# Reading a Nanobody Interface on Cell Division Protein ZapC

The target is cell division protein ZapC from Orbaceae; the sequence may be one domain of it.

Target sequence: MTNKIIIRPSDNWRWYFDEKYDCLMLEISDDMIFRSRFSSKHLAPDAFEACRFSVNDTSAYYHFYESCSSLNLSEPQKVELVLNAIVARNFLRPQMPKSWYFTQQPVLFMPRFAELVEAEVQDTRQRINLLAVEIGEYASLCLIAEPIVYMSGKQFNISDVVKVMNDRLSSKNTIIDNPKNQEDEDQTIRELLYQICS

Starting nanobody (VHH), numbered sequentially from its first residue: EVQLVESGGGLVQPGGSLRLSCAASDYTFSSLDNGWYRQAPGKGREFVAAIETNGSTAYADSVKGRFTISRDNSKNTVYLQMNSLRAEDTAVYYCAADLSDDEALTYWGQGTQVTVSS

Folding the sequences together gives this model.
Amino acid sequence: MTNKIIIRPSDNWRWYFDEKYDCLMLEISDDMIFRSRFSSKHLAPDAFEACRFSVNDTSAYYHFYESCSSLNLSEPQKVELVLNAIVARNFLRPQMPKSWYFTQQPVLFMPRFAELVEAEVQDTRQRINLLAVEIGEYASLCLIAEPIVYMSGKQFNISDVVKVMNDRLSSKNTIIDNPKNQEDEDQTIRELLYQICS
Amino acid sequence: EVQLVESGGGLVQPGGSLRLSCAASDYTFSSLDNGWYRQAPGKGREFVAAIETNGSTAYADSVKGRFTISRDNSKNTVYLQMNSLRAEDTAVYYCAADLSDDEALTYWGQGTQVTVSS
């Protein structure tokens, strides 16, 4: 089977907060609504104002989806992870980093936006995939990119958010052709998409 | 919502000690994971210490053996005992708490200044 994107972003897609379900929603069409994992107590004030799925959201969608292509997930699971990643990037309250869940890495690493990264769970020594959605100087906001993970006796599911100090992250060697200048390519792609969509 | 109030900061000479306190309003600390973070002027916030609901503790390498995090549930208060203080420990110290069932939600205090200088 080809690994093609089934659902493609449109400028008709709309973010809105649904008071009945107490969560941020994405209206894709009259018949298709995505319910995010995040309720009002997780959400920053901007999340409560309806807005369009932006050019930046569209760029993020394709970057996240491409990065998730190497994961052993169904197409619905990939789309769910990608859409929750966009919500986490745009609409969450500030997070406390959870550095003690993960083993400190010996080599300094700085993740890139939408990169699939690895961390080692401190108590189990399990290596897990994380999707980096917001990069900070010292810590990065990530989503669990595994169906299930146990950390400190707690269960985490795919799309659960964890903020991780960058000294706990390492690269995942999942891209066959790694561009030498990924940041410049990402910036150029965003600028092109902005010009087309604006 | 939960409010966290830090206290116990101040000016101290190198080699000295301070004890920081963090009290919660409207919440019982025994149901929360608690952490201390610090931020020096012009720098990002960094992890210092954490204590989980089960009593497990964790420390940044730069403070291991010098700092001790503890919790007194009868006073609904988390403490950071800071010994052998150094100039590089100068920062605003923030108390933080996460609900144990929801890792996406964090409560932060307003911070307390610690200054280590001769």
């Amino acid at each position: 089977m080809t690994n093609k994107i089934i659902i493609r972003p449109s400028d008709n897609w709309r973010w809105y907060f649904d008071e009945k379900y107490d969560c941020l929603m994405l209206e894709i069409s009259d018949d298709m609504i995505f319910r995010s994992r995040f309720s009002s107590k997780h959400l920053a004030p901007d999340a409560f104002e309806a807005c369009r799925f932006s050019v930046n959201d569209t760029s993020a969608y394709y970057h996240f989806y491409e990065s998730c292509s190497s994961l052993n997930l169904s197409e619905p699971q990939k789309v769910e992870l990608v859409l929750n990643a966009i919500v986490a990037r745009n609409f969450l309250r500030p997070q406390m980093p959870k550095s003690w869940y993960f083993t400190q890495q010996p080599v300094l690493f700085m993740p890139r936006f939408a990169e699939l990264v690895e961390a080692e769970v401190q108590d189990t020594r399990q290596r897990i995939n994380l999707l980096a959605v917001e990069i900070g100087e010292y810590a990065s906001l990530c989503l669990i990119a595994e169906p299930i993970v146990y950390m400190s006796g707690k269960q985490f599911n795919i799309s659960d958010v964890v903020k991780v100090m960058n000294d706990r992250l390492s690269s995942k060697n999942t891209i066959i052709d790694n561009p030498k200048n990924q940041e410049d390519e990402d910036q150029t792609i965003r600028e092109l998409l902005y010009q087309i969509c604006s | 919502e939960v409010q966290l109030v830090e206290s116990g900061g101040g000016l101290v000479q190198p080699g000295g000690s301070l004890r920081l306190s963090c009290a919660a309003s409207d919440y019982t600390f025994s149901s929360l994971d608690n952490g201390w973070y610090r931020q020096a002027p012009g720098k990002g916030r960094e992890f210092v210490a954490a204590i989980e609901t089960n009593g497990s503790t964790a420390y940044a390498d730069s403070v291991k053996g010098r700092f001790t995090i503890s919790r007194d549930n009868s006073k609904n208060t988390v403490y950071l005992q800071m010994n052998s203080l150094r100039a590089e420990d100068t920062a605003v110290y923030y108390c933080a708490a996460d609900l144990s069932d929801d890792e996406a939600l964090t409560y932060w205090g307003q911070g307390t200044q610690v200054t280590v200088s001769s």

Nothing here was measured in a laboratory: the structures are modelled, and each effect is judged by how a structure prediction model rates the interface.

## 1. Ala96, Asp98, Ser100 and Thr106

What happens when four residues of the binder's third loop, CDR3, change together, as Ala96→His/Asp98→Pro/Ser100→Glu/Thr106→Val?

Result: The variant ranks far lower than the starting design, which remains the running best. There, binder Asp98 forms a salt bridge with target Lys98 and packs against it and target Met96. Ala96 and Thr106 also pack against Met96, and the Thr106 side chain hydrogen-bonds to its backbone. Ser100 has no steady contact. The variant's pose is too uncertain to show what the new residues do. One likely factor is that neither Pro98 nor Val106 can replace the polar interactions lost, but the four effects cannot be separated.

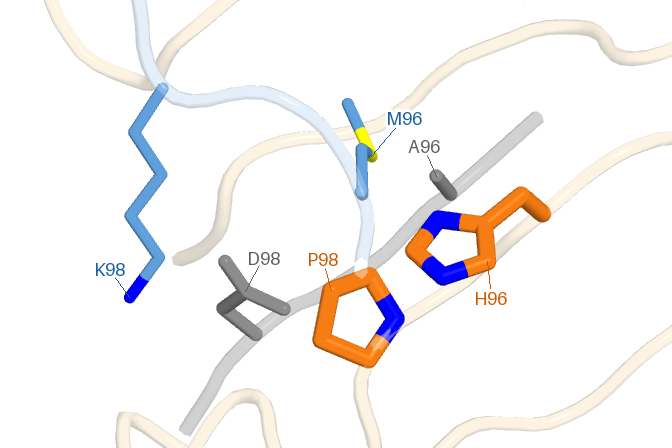
Close-up of Asp98→Pro and Ala96→His near target Met96 and Lys98, with the old side chains gray, the new ones orange and the target's residues blue. The close-ups each come from a single predicted structure, whose polar contacts are dashed; the text goes by what most predictions agree on, which may be fewer bonds.

## 2. Gly35, Ala50, Asp98 and Thr106

What if larger side chains enter all three loops, as Gly35→Phe in CDR1, Ala50→Met in CDR2, and Asp98→Ile/Thr106→Trp in CDR3?

Result: This variant is computed to be highly unfavorable, and the starting design stays the running best. Before the change, Gly35 only grazes target Met96, while Ala50 lies against target Trp100. Asp98 and Thr106 make the Lys98 and Met96 contacts described above. No reliable pose emerges for the variant. Uncharged Ile98 cannot form a salt bridge with Lys98, which may contribute, though the added bulk elsewhere is not tested separately.

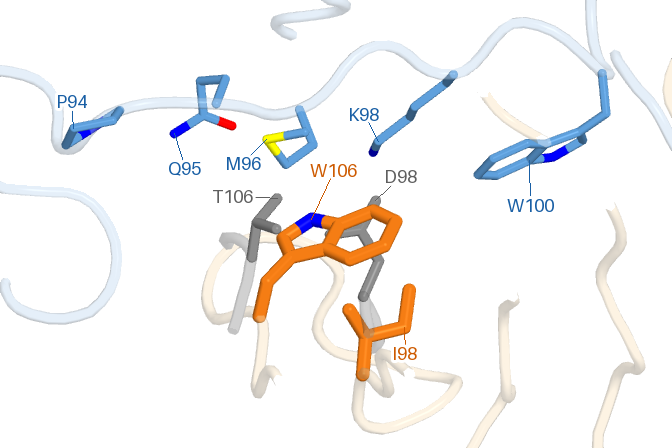
Close-up of Thr106→Trp and Asp98→Ile, with target Pro94, Gln95, Met96, Lys98 and Trp100.

## 3. Glu52, Asp98, Glu103 and Leu105

Can the starting design accept Glu52→Leu in CDR2 together with Asp98→Glu/Glu103→Pro/Leu105→Thr in CDR3?

Result: The variant scores below the running best, so none of its substitutions is kept. In the starting design, Glu52 hydrogen-bonds to target Trp100 and packs against it, and Leu105 packs on target Lys41. Glu103 has no steady target contact. The model offers no dependable view of the new contacts. Leu52 lacks a polar group for the Trp100 hydrogen bond, a plausible part of the loss, but the group does not reveal which change matters most.

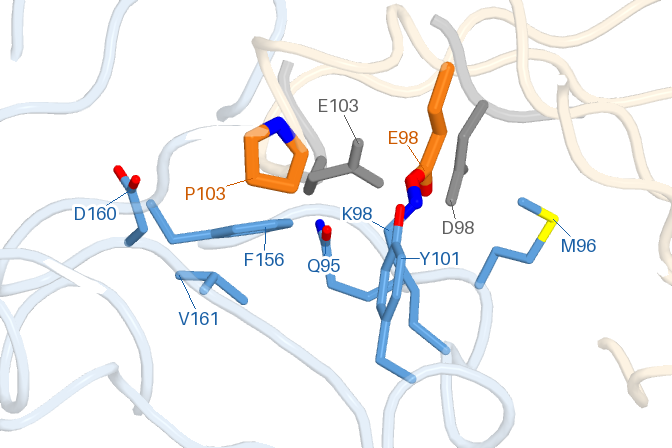
Close-up of Asp98→Glu and Glu103→Pro, with target Gln95, Met96, Lys98, Tyr101, Phe156, Asp160 and Val161.

## 4. Asp98 and Glu103

What follows from reversing a charge in CDR3 and removing another, with Asp98→Lys/Glu103→Thr?

Result: Predicted affinity is far lower, and the starting design is retained. Asp98 originally pairs with target Lys98, whereas Glu103 touches nothing steadily. The variant has no well-defined pose. Placing Lys98 of the binder near Lys98 of the target would bring like charges together, a probable reason for the drop, although Glu103→Thr changes at the same time.

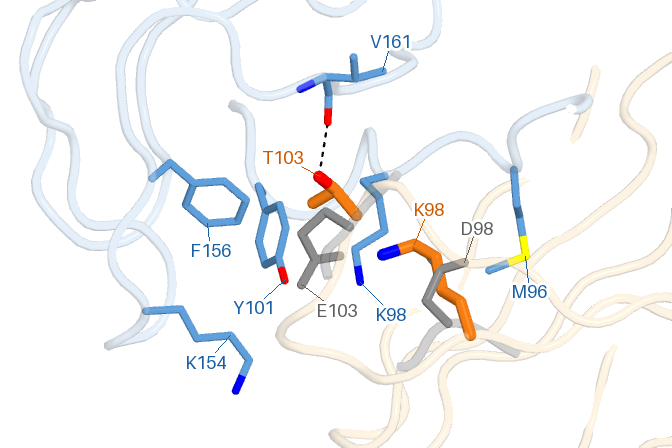
Close-up of Glu103→Thr and Asp98→Lys, with target Met96, Lys98, Tyr101, Lys154, Phe156 and Val161.

## 5. Glu52

What does Glu52→Met do on its own in CDR2?

Result: It is expected to be a weaker binder than the running best, which is unchanged. Glu52 both packs on target Trp100 and hydrogen-bonds to it. The model does not place the variant confidently, so Met52's contacts remain unknown. Met is comparable in length but uncharged and a poor hydrogen-bonding partner, which may explain the loss. Here, at least, the effect belongs to a single substitution.

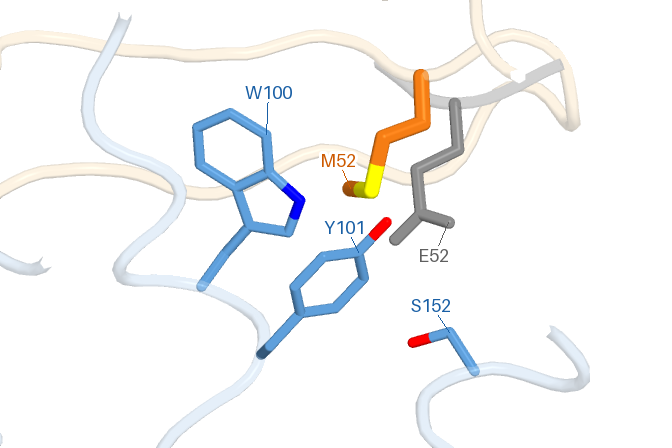
Close-up of Glu52→Met, with target Trp100, Tyr101 and Ser152.

## 6. Asp98

Does one extra carbon matter if the charge stays the same, as in Asp98→Glu in CDR3?

Result: The variant ranks about level with the running best, and the starting design is kept. Asp98 packs against target Met96 and Lys98 and forms a salt bridge with Lys98. Glu98 keeps the salt bridge and the Met96 packing, but no longer packs on Lys98. The shared negative charge probably accounts for the similar ranking.

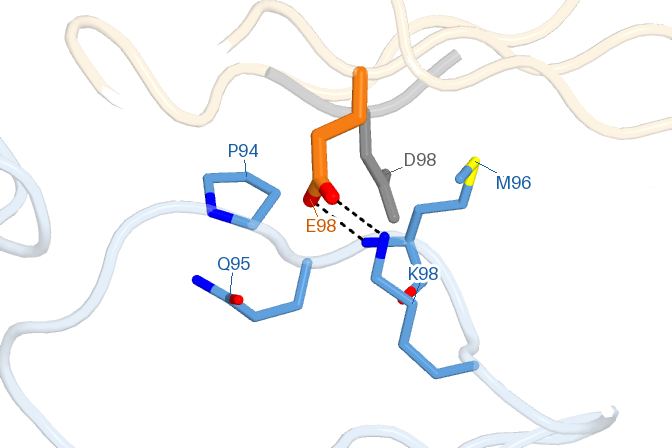
Close-up of Asp98→Glu, with the old binder laid onto the new pose and target Pro94, Gln95, Met96 and Lys98 shown.

## 7. Gly35 and Thr106

What if two small polar changes are made, Gly35→Ser in CDR1 and Thr106→Asp in CDR3?

Result: The variant ranks far higher than the starting design and becomes the running best, carrying both substitutions forward. Gly35 had grazed target Met96; Ser35 now lightly touches Met96 and Trp100. Thr106 loses its packing and hydrogen bond at Met96, and Asp106 has no steady contact in their place. Elsewhere, binder Tyr37 gains a hydrogen bond to target Ser99. These modest contact changes do not explain so large a gain, and neither substitution can be credited alone.

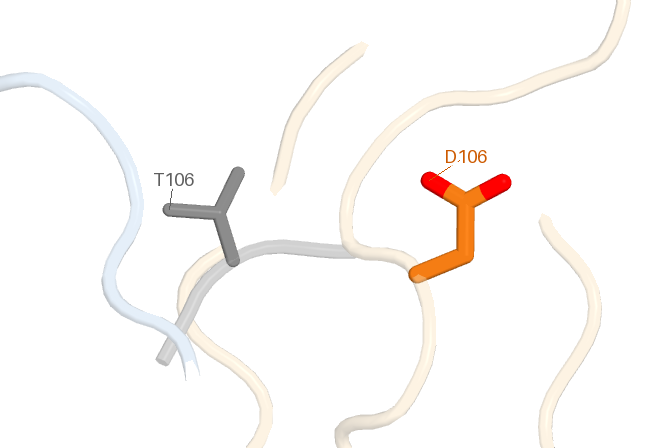
Close-up of Thr106→Asp, with the old binder laid onto the new pose and no target residue near enough to be drawn.

## 8. Glu52, Leu99, Glu103 and Ala104

How does the running best respond to Glu52→Pro in CDR2 with Leu99→Asp/Glu103→Pro/Ala104→Leu in CDR3?

Result: The combination is computed to be favorable, and all four substitutions join the running best. Glu52 had contacted target Trp100 and formed a salt bridge with Lys154; Pro52 only grazes Trp100 and Ser152. Leu99's backbone hydrogen bond to target Arg93 disappears, and Asp99 finds no steady contact. Pro103, however, makes a backbone hydrogen bond to target Lys98 and packs on Lys154. Ala104 had merely grazed Arg93 and Pro94, whereas Leu104 packs on Phe38, His42, Gln95 and Val161 and makes a backbone hydrogen bond to Gln95.

The whole pose shifts: Ser35 now packs on Trp100 and Asp102 pairs with Lys41, while Asp33 loses its salt bridge with Lys98. Leu104's greasy contacts are a plausible source of the gain, but the group does not isolate them.

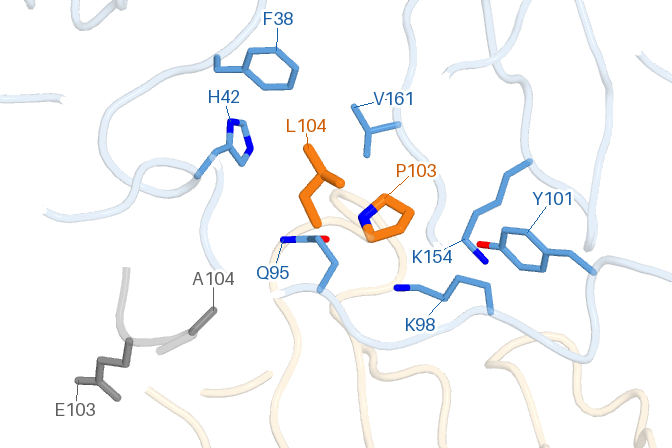
Close-up of Ala104→Leu and Glu103→Pro, with the old binder laid onto the new pose and target Phe38, His42, Gln95, Lys98, Tyr101, Lys154 and Val161 shown.

## 9. Ala50 and Asp106

With the pose shifted, what happens to Ala50→Thr in CDR2 and Asp106→Gly in CDR3?

Result: The variant scores far below the running best, and neither substitution is retained. Thr50 still packs on target Trp100, as Ala50 did. At 106, the shifted pose had let Asp pack on target Met96 and hydrogen-bond to its backbone; Gly106 only brushes Met96. Pro103 also loses its packing on Lys154. Glycine has no side chain to supply the missing hydrogen bond, which probably hurts, though the paired change leaves some doubt.

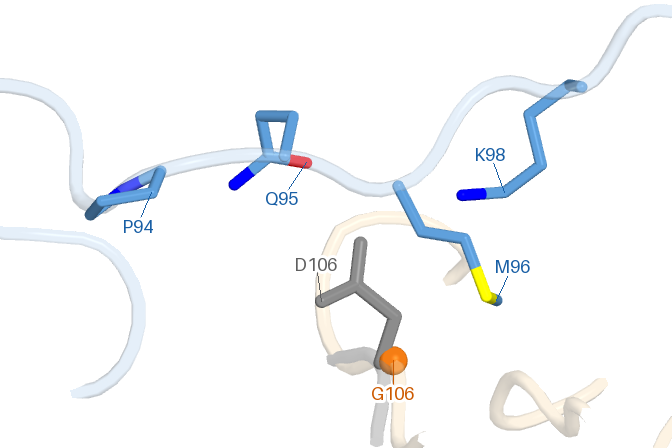
Close-up of Asp106→Gly, with target Pro94, Gln95, Met96 and Lys98.

## 10. Ala58

What does a large aromatic residue do at the edge of CDR2, in Ala58→Tyr?

Result: The variant is expected to be a stronger binder than the running best and takes its place, with Tyr58 carried forward. Ala58 barely meets target Trp100. Tyr58 packs on Trp100, Gln122 and Asp123 and hydrogen-bonds to Asp123. Its aromatic surface and polar hydroxyl together offer a reasonable explanation, and this time one substitution accounts for the change.

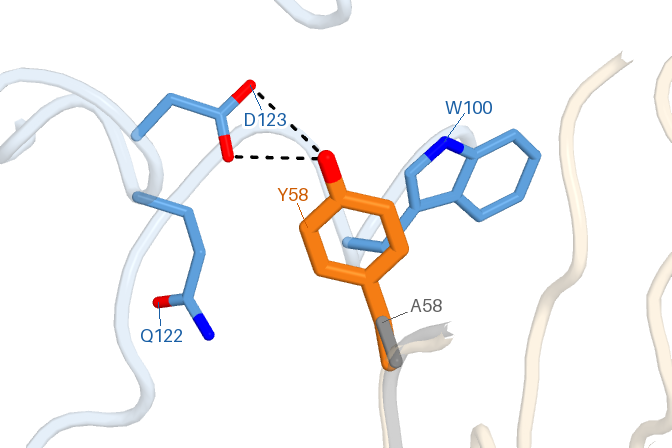
Close-up of Ala58→Tyr, with target Trp100, Gln122 and Asp123.

## 11. Asp33, Tyr58, Asp98 and Leu105

Can new charged contacts make up for old ones in Asp33→Leu/Tyr58→Asp/Asp98→Glu/Leu105→Thr, spread across all three loops?

Result: Predicted affinity is far lower, so the running best stands. Leu33 gives up a salt bridge with target Lys154 and packs on Trp100 instead. Asp58 trades Tyr58's contacts with Trp100, Gln122 and Asp123 for a salt bridge with Arg168. Glu98 pairs with Lys98 and Lys154 and also engages Trp100 and Tyr101. Thr105 loses Leu105's packing on Lys41 and just touches His42. Pro103 also leaves Lys154. The smaller side chains at 58 and 105 may cover the target less well, but the individual effects remain entangled.

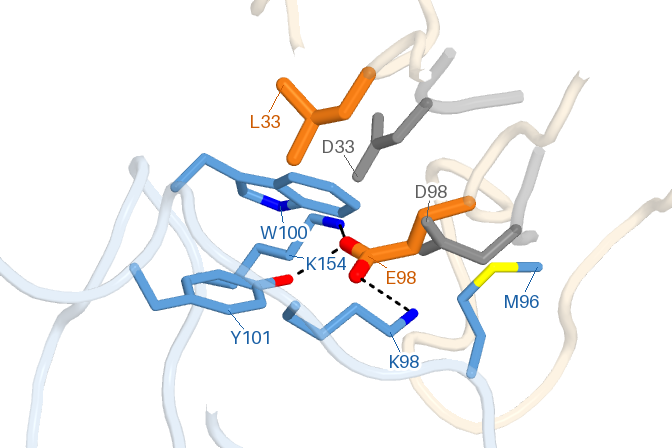
Close-up of Asp98→Glu and Asp33→Leu, with target Met96, Lys98, Trp100, Tyr101 and Lys154.

## 12. Pro52, Tyr58, Ser100 and Asp106

What if CDR2 becomes more aromatic while CDR3 loses polarity, through Pro52→Phe/Tyr58→Phe/Ser100→Gly/Asp106→Ile?

Result: The variant ranks far lower than the running best, which is kept. In that design, Pro52 grazes target Trp100 and Ser152, Ser100 grazes Lys154, and Tyr58 makes its contacts with Trp100, Gln122 and Asp123. Asp106 packs on Met96, hydrogen-bonds to its backbone and forms a salt bridge with Lys98. The variant's own pose is unreliable. Uncharged Ile106 cannot maintain that salt bridge, a likely contributor among four simultaneous changes.

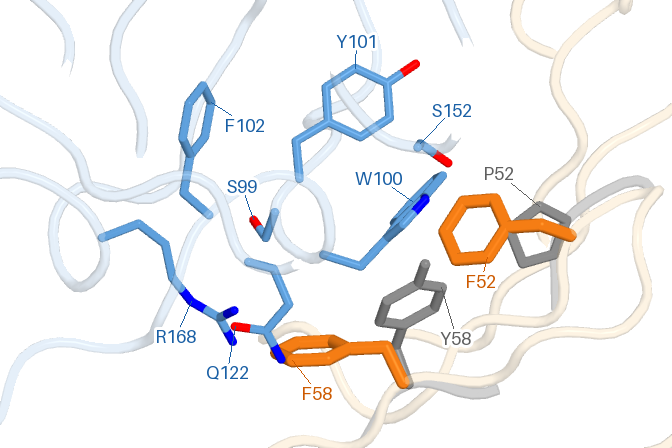
Close-up of Tyr58→Phe and Pro52→Phe, with the variant laid onto the earlier design's pose and target Ser99, Trp100, Tyr101, Phe102, Gln122, Ser152 and Arg168 shown.

## 13. Asp33, Tyr58, Asp102 and Tyr107

What is the effect of Asp33→Leu in CDR1, Tyr58→Leu in CDR2 and Asp102→Pro/Tyr107→His in CDR3?

Result: This combination is computed to be highly unfavorable, leaving the running best in place. Asp33 pairs there with target Lys154, and Asp102 pairs with Lys41 while also hydrogen-bonding to and packing on His42. Tyr58 reaches Trp100, Gln122 and Asp123; Tyr107 just touches Met96. The model cannot settle the variant's new contacts. Losing two negative charges that face lysines may weaken the modelled interface, although the group gives no separate measure of each loss.

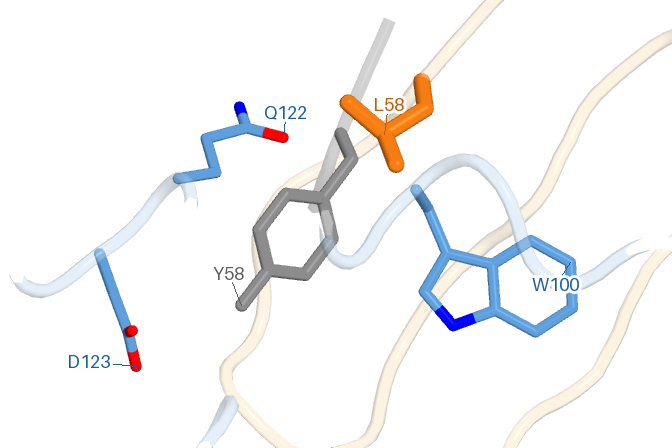
Close-up of Tyr58→Leu, with target Trp100, Gln122 and Asp123.

## 14. Tyr58 and Ser100

Would a charge at the edge of CDR2 serve better than an aromatic ring, in Tyr58→Asp with Ser100→Pro in CDR3?

Result: The variant scores far below the running best, and Tyr58 and Ser100 remain. Asp58 still packs on target Trp100 and gains a salt bridge with Arg168, but loses contact with Gln122 and Asp123. Pro100 grazes Lys154 much as Ser100 did. Asp98 gains a salt bridge with Lys98, while Gly44 loses its backbone hydrogen bond to Tyr138 and Pro103 its packing on Lys154. Asp58 is smaller than Tyr and shares Asp123's negative charge, which may make it a poor fit here.

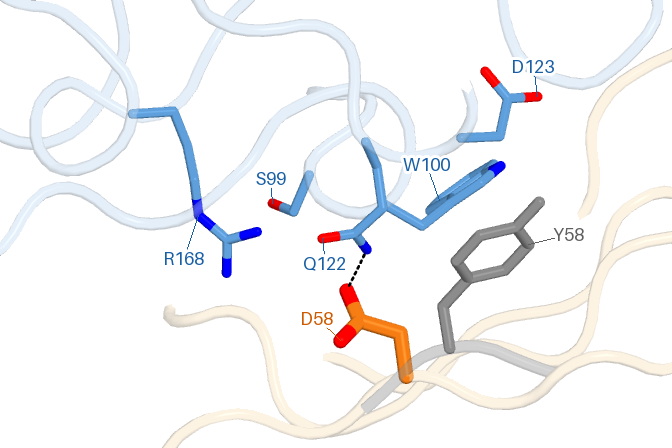
Close-up of Tyr58→Asp, with target Ser99, Trp100, Gln122, Asp123 and Arg168.

## 15. Ser35

What happens if CDR1 returns to its original residue, Ser35→Gly, within the improved design?

Result: It is expected to be a far weaker binder, so Ser35 stays in the running best. Ser35 packs on target Trp100; Gly35 makes no steady contact. Phe47 also leaves Trp100, Tyr58 loses its hydrogen bond to Asp123, and Gly44 loses its backbone bond to Tyr138. New contacts, including an Asp98 salt bridge with Lys98, do not offset this in the ranking. The missing side chain may leave Trp100 less well supported, though so small a change does not obviously explain the size of the drop.

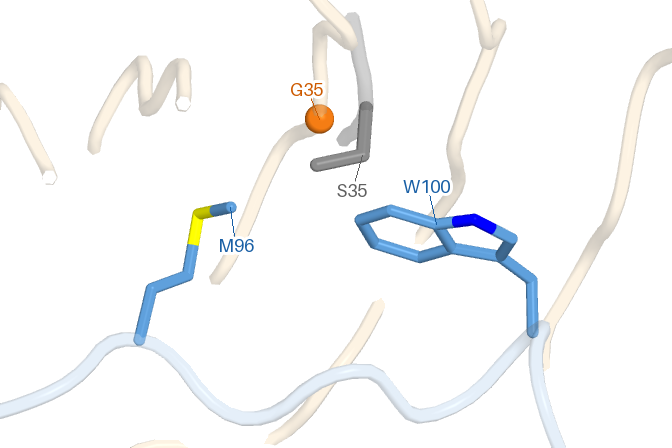
Close-up of Ser35→Gly, with target Met96 and Trp100.

## 16. Asp33, Pro103, Leu104 and Leu105

How much does the running best depend on charge in CDR1 and greasy bulk in CDR3, as probed by Asp33→Asn/Pro103→His/Leu104→Ser/Leu105→Val?

Result: The variant ranks far lower, and the running best is unchanged. Asn33 loses the salt bridge with target Lys154 and only grazes Tyr101. Ser104 keeps the packing on His42 and the backbone hydrogen bond to Gln95, but loses Phe38 and Val161. His103 preserves its predecessor's contacts and adds Phe156, while Val105 still packs on Lys41. Small, polar Ser104 is probably a poor replacement for Leu beside Phe38 and Val161, though Asp33→Asn may contribute too.

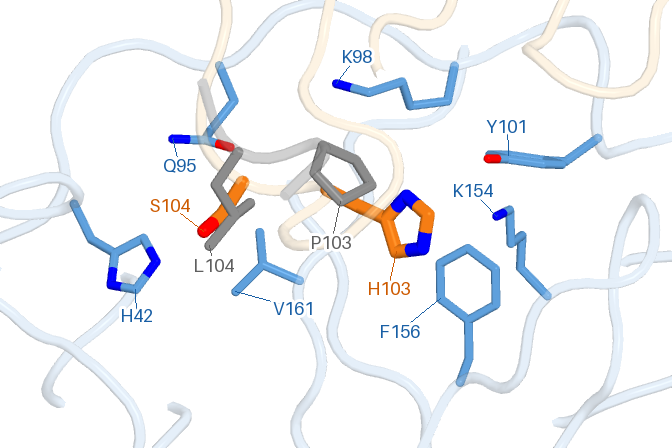
Close-up of Pro103→His and Leu104→Ser, with target His42, Gln95, Lys98, Tyr101, Lys154, Phe156 and Val161.

## The final design

The overall best is the design that gained Tyr58. Relative to the start it carries Gly35→Ser/Glu52→Pro/Ala58→Tyr/Leu99→Asp/Glu103→Pro/Ala104→Leu/Thr106→Asp, and it ranks far higher.

Final nanobody sequence: EVQLVESGGGLVQPGGSLRLSCAASDYTFSSLDNSWYRQAPGKGREFVAAIPTNGSTYYADSVKGRFTISRDNSKNTVYLQMNSLRAEDTAVYYCAADDSDDPLLDYWGQGTQVTVSS

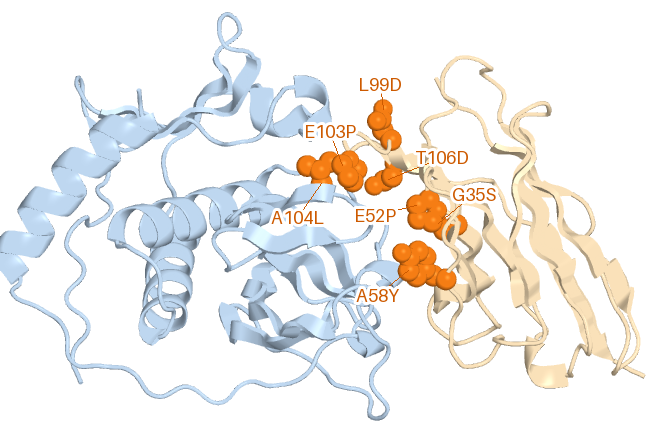
The whole final complex, with the target pale blue, the binder pale orange, and the side chains that differ from the start shown as orange spheres.

## What this target wants from a binder

The predictions favor a binder that surrounds target Trp100, rests on Met96 and answers the nearby lysines with negative charge. Around Trp100, the clearest evidence supports a small Ser at 35, since Gly alone is much worse, and Tyr at 58, since it alone improves on Ala. Asp, Phe and Leu at 58 appear only in losing combinations. Ala50 and Phe47 also pack on Trp100.

Facing the lysines, acidic residues suit positions 33, 98 and 102. At 98, Asp and Glu rank alike in the starting design; Lys, Ile and Pro appear only in much poorer groups. Asp106 serves both Met96 and Lys98 in the final model, and the groups replacing it with Gly or Ile fare badly, though never as single changes.

Leu104 fills a greasy patch near Phe38 and Val161, with Leu105 beside it on Lys41; support for both comes from combinations. Position 52 depends on context: Glu beats Met in the starting design, yet Pro belongs to a later group that improves the ranking.

What the predictions advise against is positive charge facing Lys98, an empty Gly at 35, and trading Tyr58 for a smaller acid. Whether the final design truly binds remains unknown.